Changing a nanobody against a Rubrivivax beta-lactamase hydrolase domain-containing protein

The target is a beta-lactamase hydrolase domain-containing protein from Rubrivivax, possibly just one domain of it.

Target sequence: MTEIHRLSPDYAAASHEVGADWAAVAAAGYRSVINHRPDHEDGPRQPTAAEIGERVRALGLAYAHQPVADLGFGADEVQALRELLAALPKPVLAFCRSGRRSTRLYEAVLNGLQPPEAEPEVQWLV

Starting nanobody: QVQLQESGGGLVQAGGSLRLSCAASGRTFSINQMGWFRQAPGKEREFVAAINFKYDFTYDADSVKGRFAISRDNAKNTVYLQMNSLKPEDTAVYYCAASDGVASLEDARNVDYWGQGTQVTVSS

Predicted starting complex, target first:
Amino acid sequence: MTEIHRLSPDYAAASHEVGADWAAVAAAGYRSVINHRPDHEDGPRQPTAAEIGERVRALGLAYAHQPVADLGFGADEVQALRELLAALPKPVLAFCRSGRRSTRLYEAVLNGLQPPEAEPEVQWLV
Amino acid sequence: QVQLQESGGGLVQAGGSLRLSCAASGRTFSINQMGWFRQAPGKEREFVAAINFKYDFTYDADSVKGRFAISRDNAKNTVYLQMNSLKPEDTAVYYCAASDGVASLEDARNVDYWGQGTQVTVSS
Repeated sequence: MTEIHRLSPDYAAASHEVGADWAAVAAAGYRSVINHRPDHEDGPRQPTAAEIGERVRALGLAYAHQPVADLGFGADEVQALRELLAALPKPVLAFCRSGRRSTRLYEAVLNGLQPPEAEPEVQWLV
Repeated sequence: QVQLQESGGGLVQAGGSLRLSCAASGRTFSINQMGWFRQAPGKEREFVAAINFKYDFTYDADSVKGRFAISRDNAKNTVYLQMNSLKPEDTAVYYCAASDGVASLEDARNVDYWGQGTQVTVSS
């Protein structure tokens, strides 16, 4: 069971464990996936961004790789996510190791436009 | 100023394949996206597929998923639409589209440049 945190109608964040079943992600209605994990972050057992992209695109989902190494990201990473969200089919599911980078990066996008959302909505995939 | 030239249209039997090409020329350094729309007689122009060059991803309409694939030639400012398993419903004029921006081409208002179109006819 993988926890998904819906931060808005357009964007949700999850840990890398969401990749155990990309078909369930597609069935839940997500149209795009953003991978925020740098390759080789957890050694040889971590699927590469390219390997994940092949699986996700085979299900008809758009896929982008925006590696974010840690929570010390700056304005360039925030702007890149803003542009990705303008371009990608919605809703978008983003992930990193724990979901925390994907969450904090989106919160930074919202702070540039409006106050952060007060309460995340939790969705469970089977 | 950007010019888009489509090629590869024609007549094909249902179940067949075609590959469309679109070459961009002129002031192409600012193009962030290219893609394809189509318009059947009596219908609105509808989005088919696009590729975002800035973030290196593709996306397509549900009606063509699994049958059409967009790709590009990095050296030539050219995109391709590989169309497989064609149906009579795919009969339309296919237009190349390009944009200087990154906003989704699913909304035709985000298109900055249009080609003149190429006819695709799928016979039963």

All structures here are computer models, and every effect on binding is predicted from those models rather than measured.

Trial 1 makes the change S104R in the nanobody's CDR3 (numbered sequentially along the chain), and the result is a large predicted loss. Binder S104 rests against target A87, and its backbone hydrogen bonds to the backbone of target A86. With arginine there, the complex can no longer be modelled reliably. A plausible reading is that a long, charged side chain fits poorly where the two backbones come so close. The starting design remains the template.

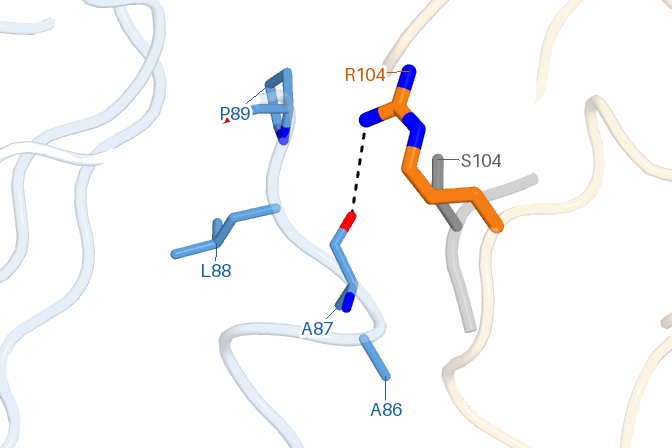
S104R beside target A86, A87, L88 and P89, with the old side chain gray, the new one orange and the target's residues blue. In every panel, a dashed line is a polar contact in that particular model; the text goes by what most predictions agree on, which may be fewer bonds.

Trial 2 combines Y55I in CDR2 with S104Q, and it underperforms badly in silico. In the template, binder Y55 lies across the target's helical residues A80, E83 and L84 and hydrogen bonds to E83. Isoleucine has neither the broad ring nor the hydroxyl, while glutamine needs more room than serine. The variant has no dependable docking arrangement, and either change could be responsible. Both are dropped.

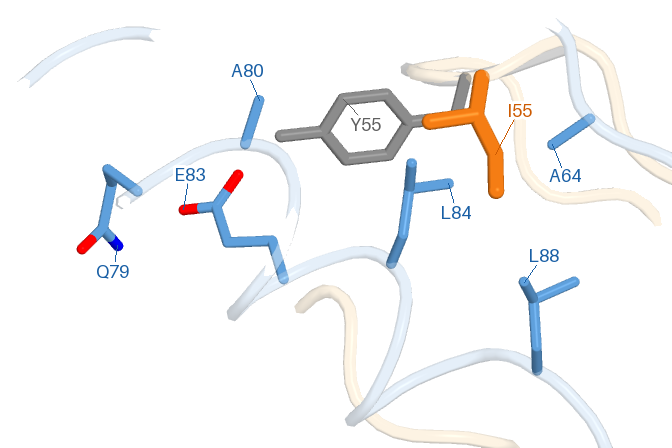
Y55I near target A80, E83 and L84, with the variant laid onto the earlier design's pose.

Trial 3 tests F57Y, also in CDR2, for a large predicted loss. Binder F57 sits against target L84, A87 and L88, a wholly nonpolar set of side chains. Tyrosine adds only a hydroxyl, yet the placement of the nanobody becomes uncertain. This suggests a snug site with little space or hydrogen bonding to offer a polar group at the ring's tip. Phenylalanine stays.

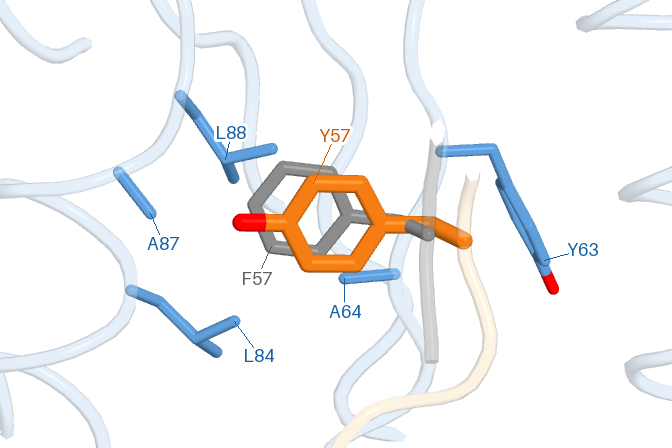
F57Y with target Y63, A64, L84, A87 and L88.

Trial 4 is A103V in CDR3, which outperforms the template in silico. Both alanine and valine only graze target A86 and A87, so the contacts do not explain the gain. A branched side chain may restrict the loop's motion, though that is a guess. The design with V103 becomes the template.

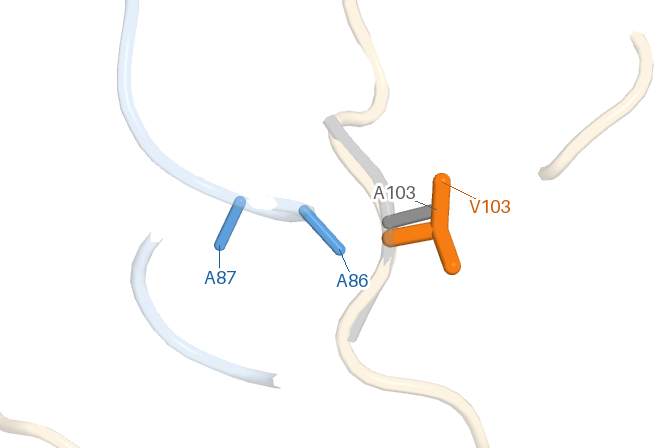
A103V next to target A86 and A87.

Trial 5 pairs Y55F with V102L in CDR3 and gives a predicted loss. Binder F55 still covers target A80, E83 and L84, but without the hydroxyl it cannot hydrogen bond to E83. Binder L102 leans on E83 much as valine does. The missing hydrogen bond is the most visible explanation, although the leucine may also contribute. Neither change is kept.

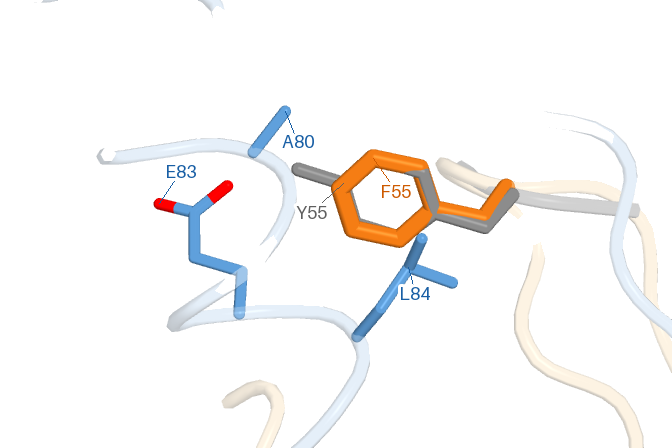
Y55F against target A80, E83 and L84.

In trial 6, V102E underperforms in silico. The new glutamate still touches target E83, but now two negative charges sit close together, which probably accounts for the loss. Target E83 already has complementary partners in the binder: a salt bridge with K54 and the hydrogen bond from Y55. The template keeps V102.

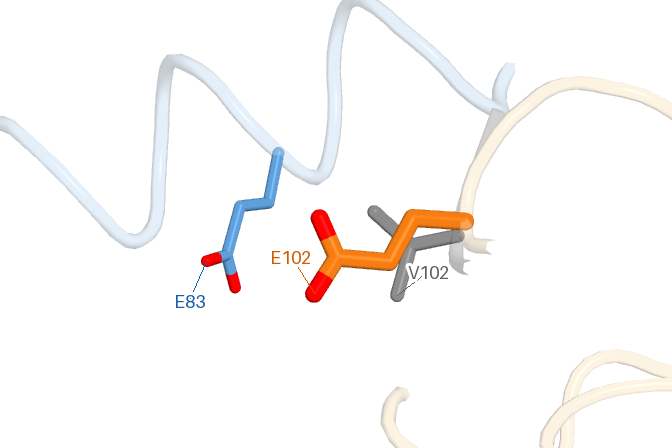
V102E alongside target E83.

Trial 7 tries F57V, and the predicted loss is large. Where phenylalanine reaches target L84, A87 and L88, valine touches A64 and L88, giving up the helical residues L84 and A87. Valine is nonpolar too, so hydrophobicity alone seems insufficient. Together with the tyrosine result, this points to a site that needs the size and flat shape of the ring without a polar addition. The change is discarded.

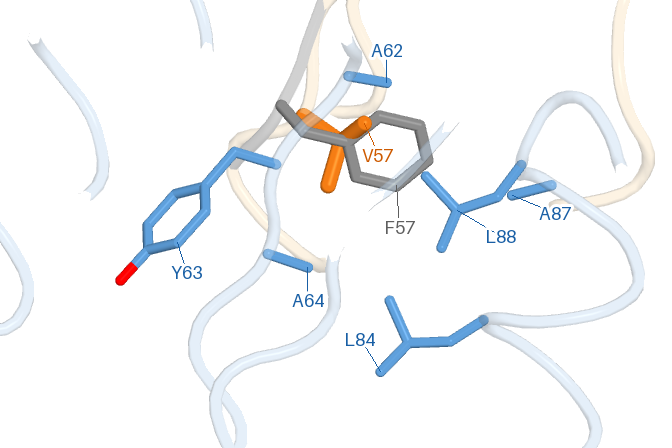
F57V among target A64, L84, A87 and L88.

Trial 8 brings in V102F and S104T together, and a predicted gain follows. Binder F102 keeps the contact with target E83 and adds a hydrogen bond between its own backbone and that of target A87. Binder T104 preserves serine's backbone bond to A86 and its contact with A87, and also hydrogen bonds to the A87 backbone. CDR3 thus appears more closely fastened to the end of the target helix. Since both positions gain interactions, the credit cannot be split. Both changes join V103 in the template.

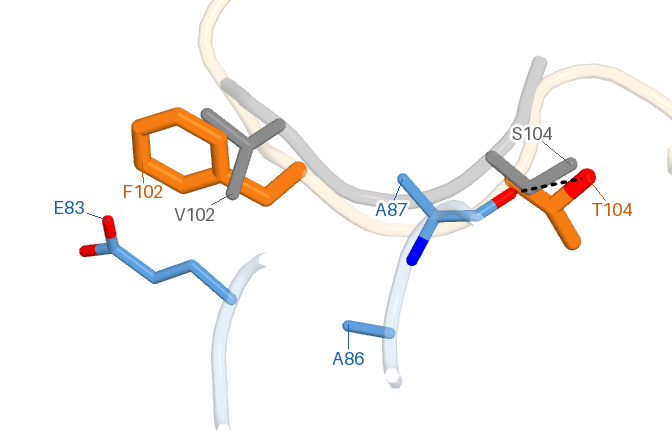
V102F and S104T with target E83, A86 and A87.

Trial 9, F57R, falls far below the template in silico. The phenyl ring against target L84, A87 and L88 gives way to a flexible, positively charged side chain, and no trustworthy complex emerges. Burying a charge among leucines and alanine is generally costly, which fits the earlier signs that this site prefers a nonpolar ring. F57 is retained.

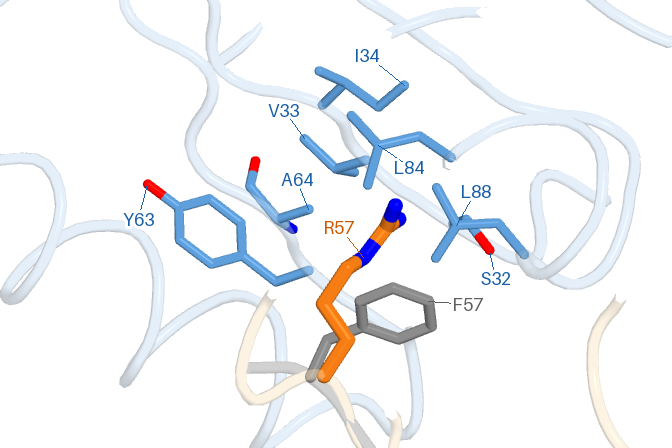
F57R near target A64, L84 and L88, with the variant superimposed on the earlier design's pose.

Trial 10 changes Y55K and T104F at once, producing a large predicted loss. The model cannot settle on how this variant docks. Lysine could in principle pair with target E83, but it lacks tyrosine's flat surface for A80 and L84. Phenylalanine at binder position 104 is bulky and has no side-chain group to replace threonine's hydrogen bonding. Either could be enough to upset the interface, and the template is unchanged.

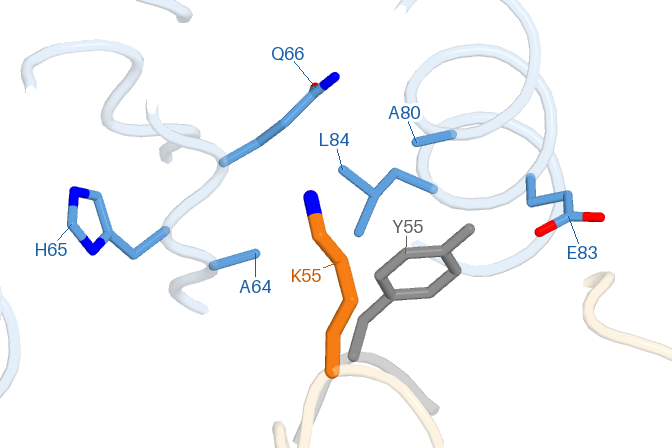
Y55K near target A80, E83 and L84, shown with the variant overlaid on the earlier design's pose.

With F102E, trial 11 underperforms by a wide margin in silico. Glutamate again puts a negative charge beside target E83, and this time the backbone hydrogen bond that F102 makes with target A87 is lost as well. That double cost may be why the drop is steeper than for V102E. A new salt bridge appears elsewhere, between binder D62 and target R31, but it is not enough to compensate. F102 stays.

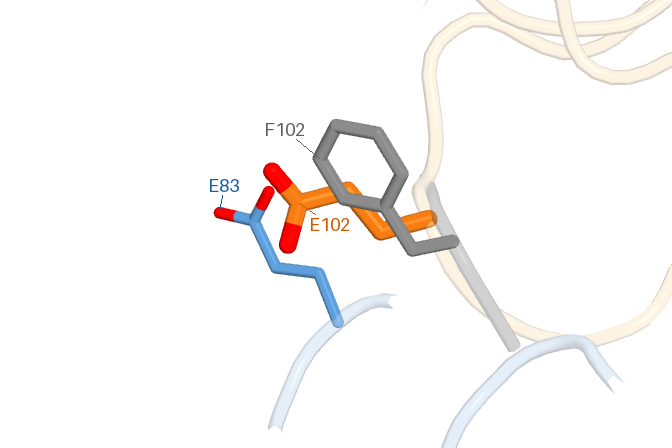
F102E beside target E83.

Trial 12 makes two CDR2 changes, N52Y and Y55L, and the outcome is a large predicted loss. Binder N52 only brushes target A87, and a much larger tyrosine might crowd that spot. Leucine at 55 removes both the ring that covers target A80, E83 and L84 and the hydroxyl that bonds to E83. With no reliable model of the complex, the two effects cannot be separated. Neither change carries forward.

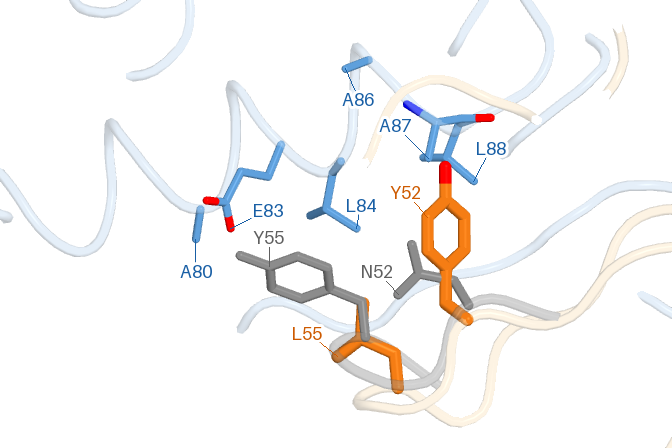
N52Y and Y55L around target A80, E83, L84 and A87, with the variant placed on the earlier design's pose.

Trial 13 combines Y55V and F57R, and it heavily underperforms the template in silico. The nanobody is modelled in a different position, with binder V55 against target W124 and binder R57 just skimming the same residue. The original contacts of both rings along the helix are gone. F57R alone already gives a large predicted loss, so this says little about valine itself, and the W124 contact is no evidence of a useful second site. Both changes are set aside.

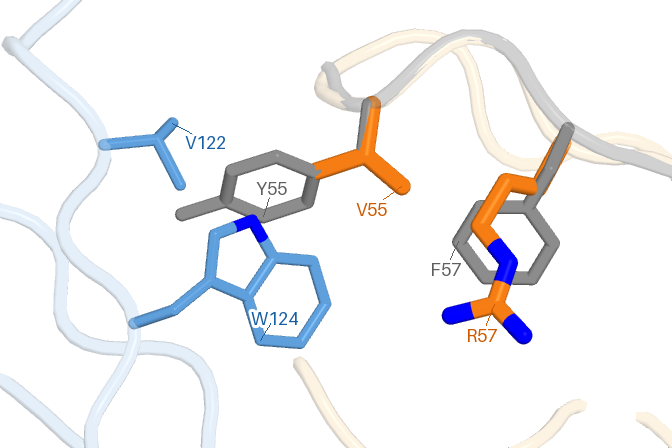
Y55V and F57R near target V122 and W124, with the old binder laid onto the new pose.

Trial 14 swaps in asparagine with F102N, for a predicted loss. Binder N102 hydrogen bonds to the backbone of target E83, but it gives up phenylalanine's packing against E83 and the backbone bond to target A87. The trade suggests that covering this part of the helix is worth more than the new polar contact. The loss is milder than with F102E, consistent with asparagine carrying no repelling charge. The template holds on to F102.

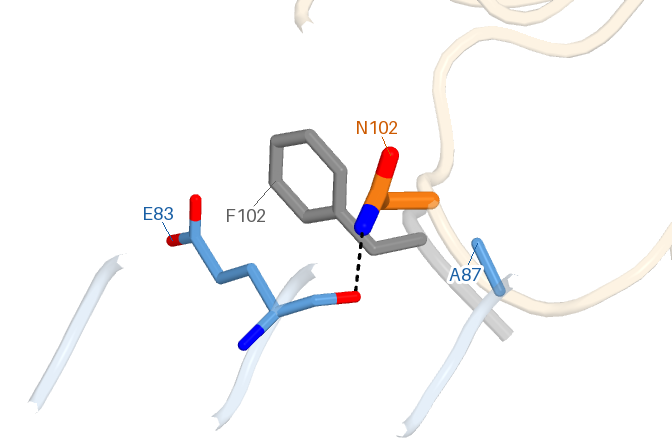
F102N with target E83 and A87.

Trial 15 introduces Y59F in CDR2 and V103P in CDR3, and the pair outperforms the template in silico. Binder F59 rests on target P89 just as tyrosine does, and P103, like valine, makes only glancing contact with target A86 and A87. Binder T104 actually loses its packing against A87, so the contacts offer no explanation for the gain. Proline may stiffen CDR3 in a suitable shape, and the hydroxyl at 59 may be unnecessary beside a nonpolar proline, but neither idea is tested alone. Both changes enter the template.

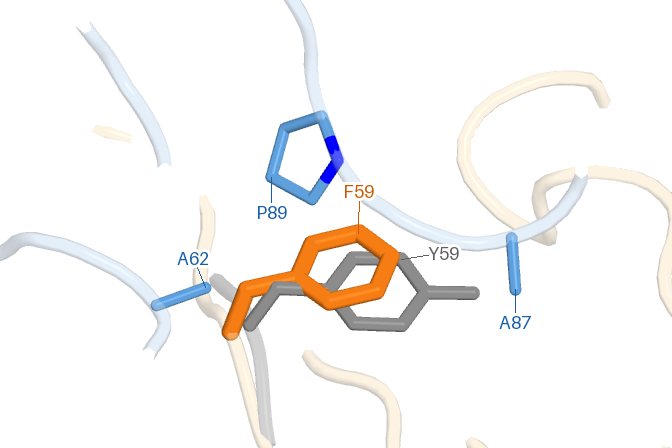
Y59F near target A62, A87 and P89.

Trial 16 is T104N, and it brings a predicted gain. In the current template, T104 holds the target only through its backbone hydrogen bond with A86. Asparagine keeps that bond and adds hydrogen bonds to the backbones of target A87 and L88. Where a helix ends and a loop begins, backbone groups are often left without partners, and asparagine's short amide appears well placed to meet them. N104 is carried forward.

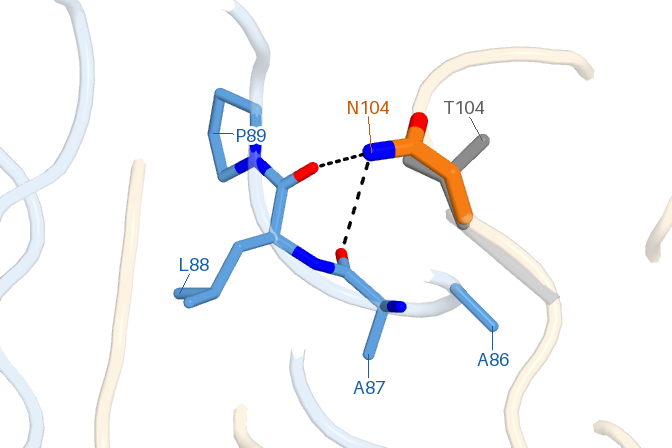
T104N with target A86, A87, L88 and P89.

Trial 17 lengthens that side chain with N104Q, resulting in a large predicted loss. The backbone bond with target A86 survives, but the hydrogen bonds to the backbones of A87 and L88 disappear. Glutamine has the same amide on a chain one carbon longer, so the likely problem is geometry, with the amide no longer lying where those backbone groups can use it. The template keeps N104.

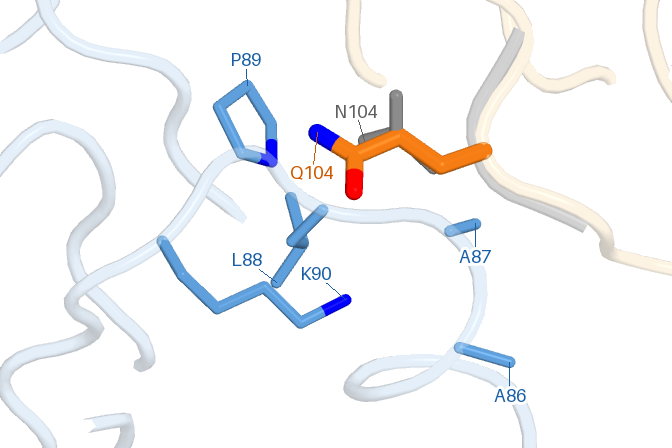
N104Q beside target A86, A87, L88 and P89.

The best design overall is the one from trial 16, which differs from the start by Y59F, V102F, A103P and S104N. It far outperforms the starting nanobody in silico, and its interface is modelled with confidence.

Final sequence: QVQLQESGGGLVQAGGSLRLSCAASGRTFSINQMGWFRQAPGKEREFVAAINFKYDFTFDADSVKGRFAISRDNAKNTVYLQMNSLKPEDTAVYYCAASDGFPNLEDARNVDYWGQGTQVTVSS

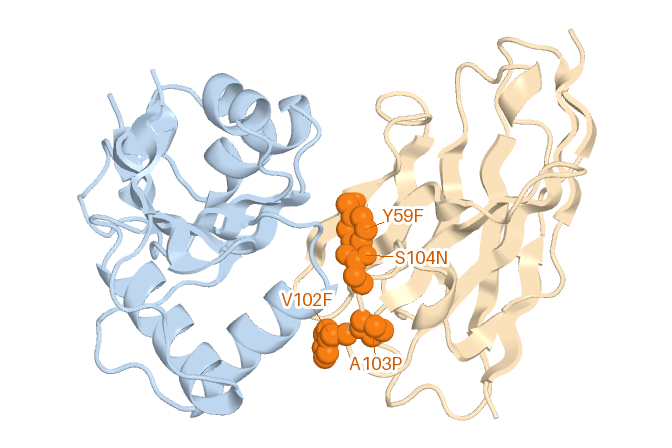
The whole final complex, with the target pale blue, the binder pale orange and the side chains that differ from the start as orange spheres.

The predictions favor a binder that covers the target's helix from A80 to A87 and the loop residues L88 and P89 just beyond it. In CDR2, they favor phenylalanine at 57 against target L84, A87 and L88, where tyrosine, valine and arginine each bring a large predicted loss. Tyrosine at 55 supplies both a ring for the helix surface and a hydrogen bond to target E83. Every variant lacking it underperforms, though each also carries a second change. Binder K54 provides the salt bridge to E83, F59 rests on target P89, and framework K65 touches target G60.

In CDR3, the predictions favor a large nonpolar side chain at 102, with phenylalanine against target E83 and its backbone bonded to A87. Position 103 makes little contact and accepts valine or proline, perhaps for their effect on loop shape. Position 104 is best served by a short polar side chain, above all asparagine, that can bond to the target backbone at A87 and L88. The things to avoid, by these predictions, are a negative charge next to target E83, a polar or undersized residue at binder position 57, and a long or bulky side chain at 104.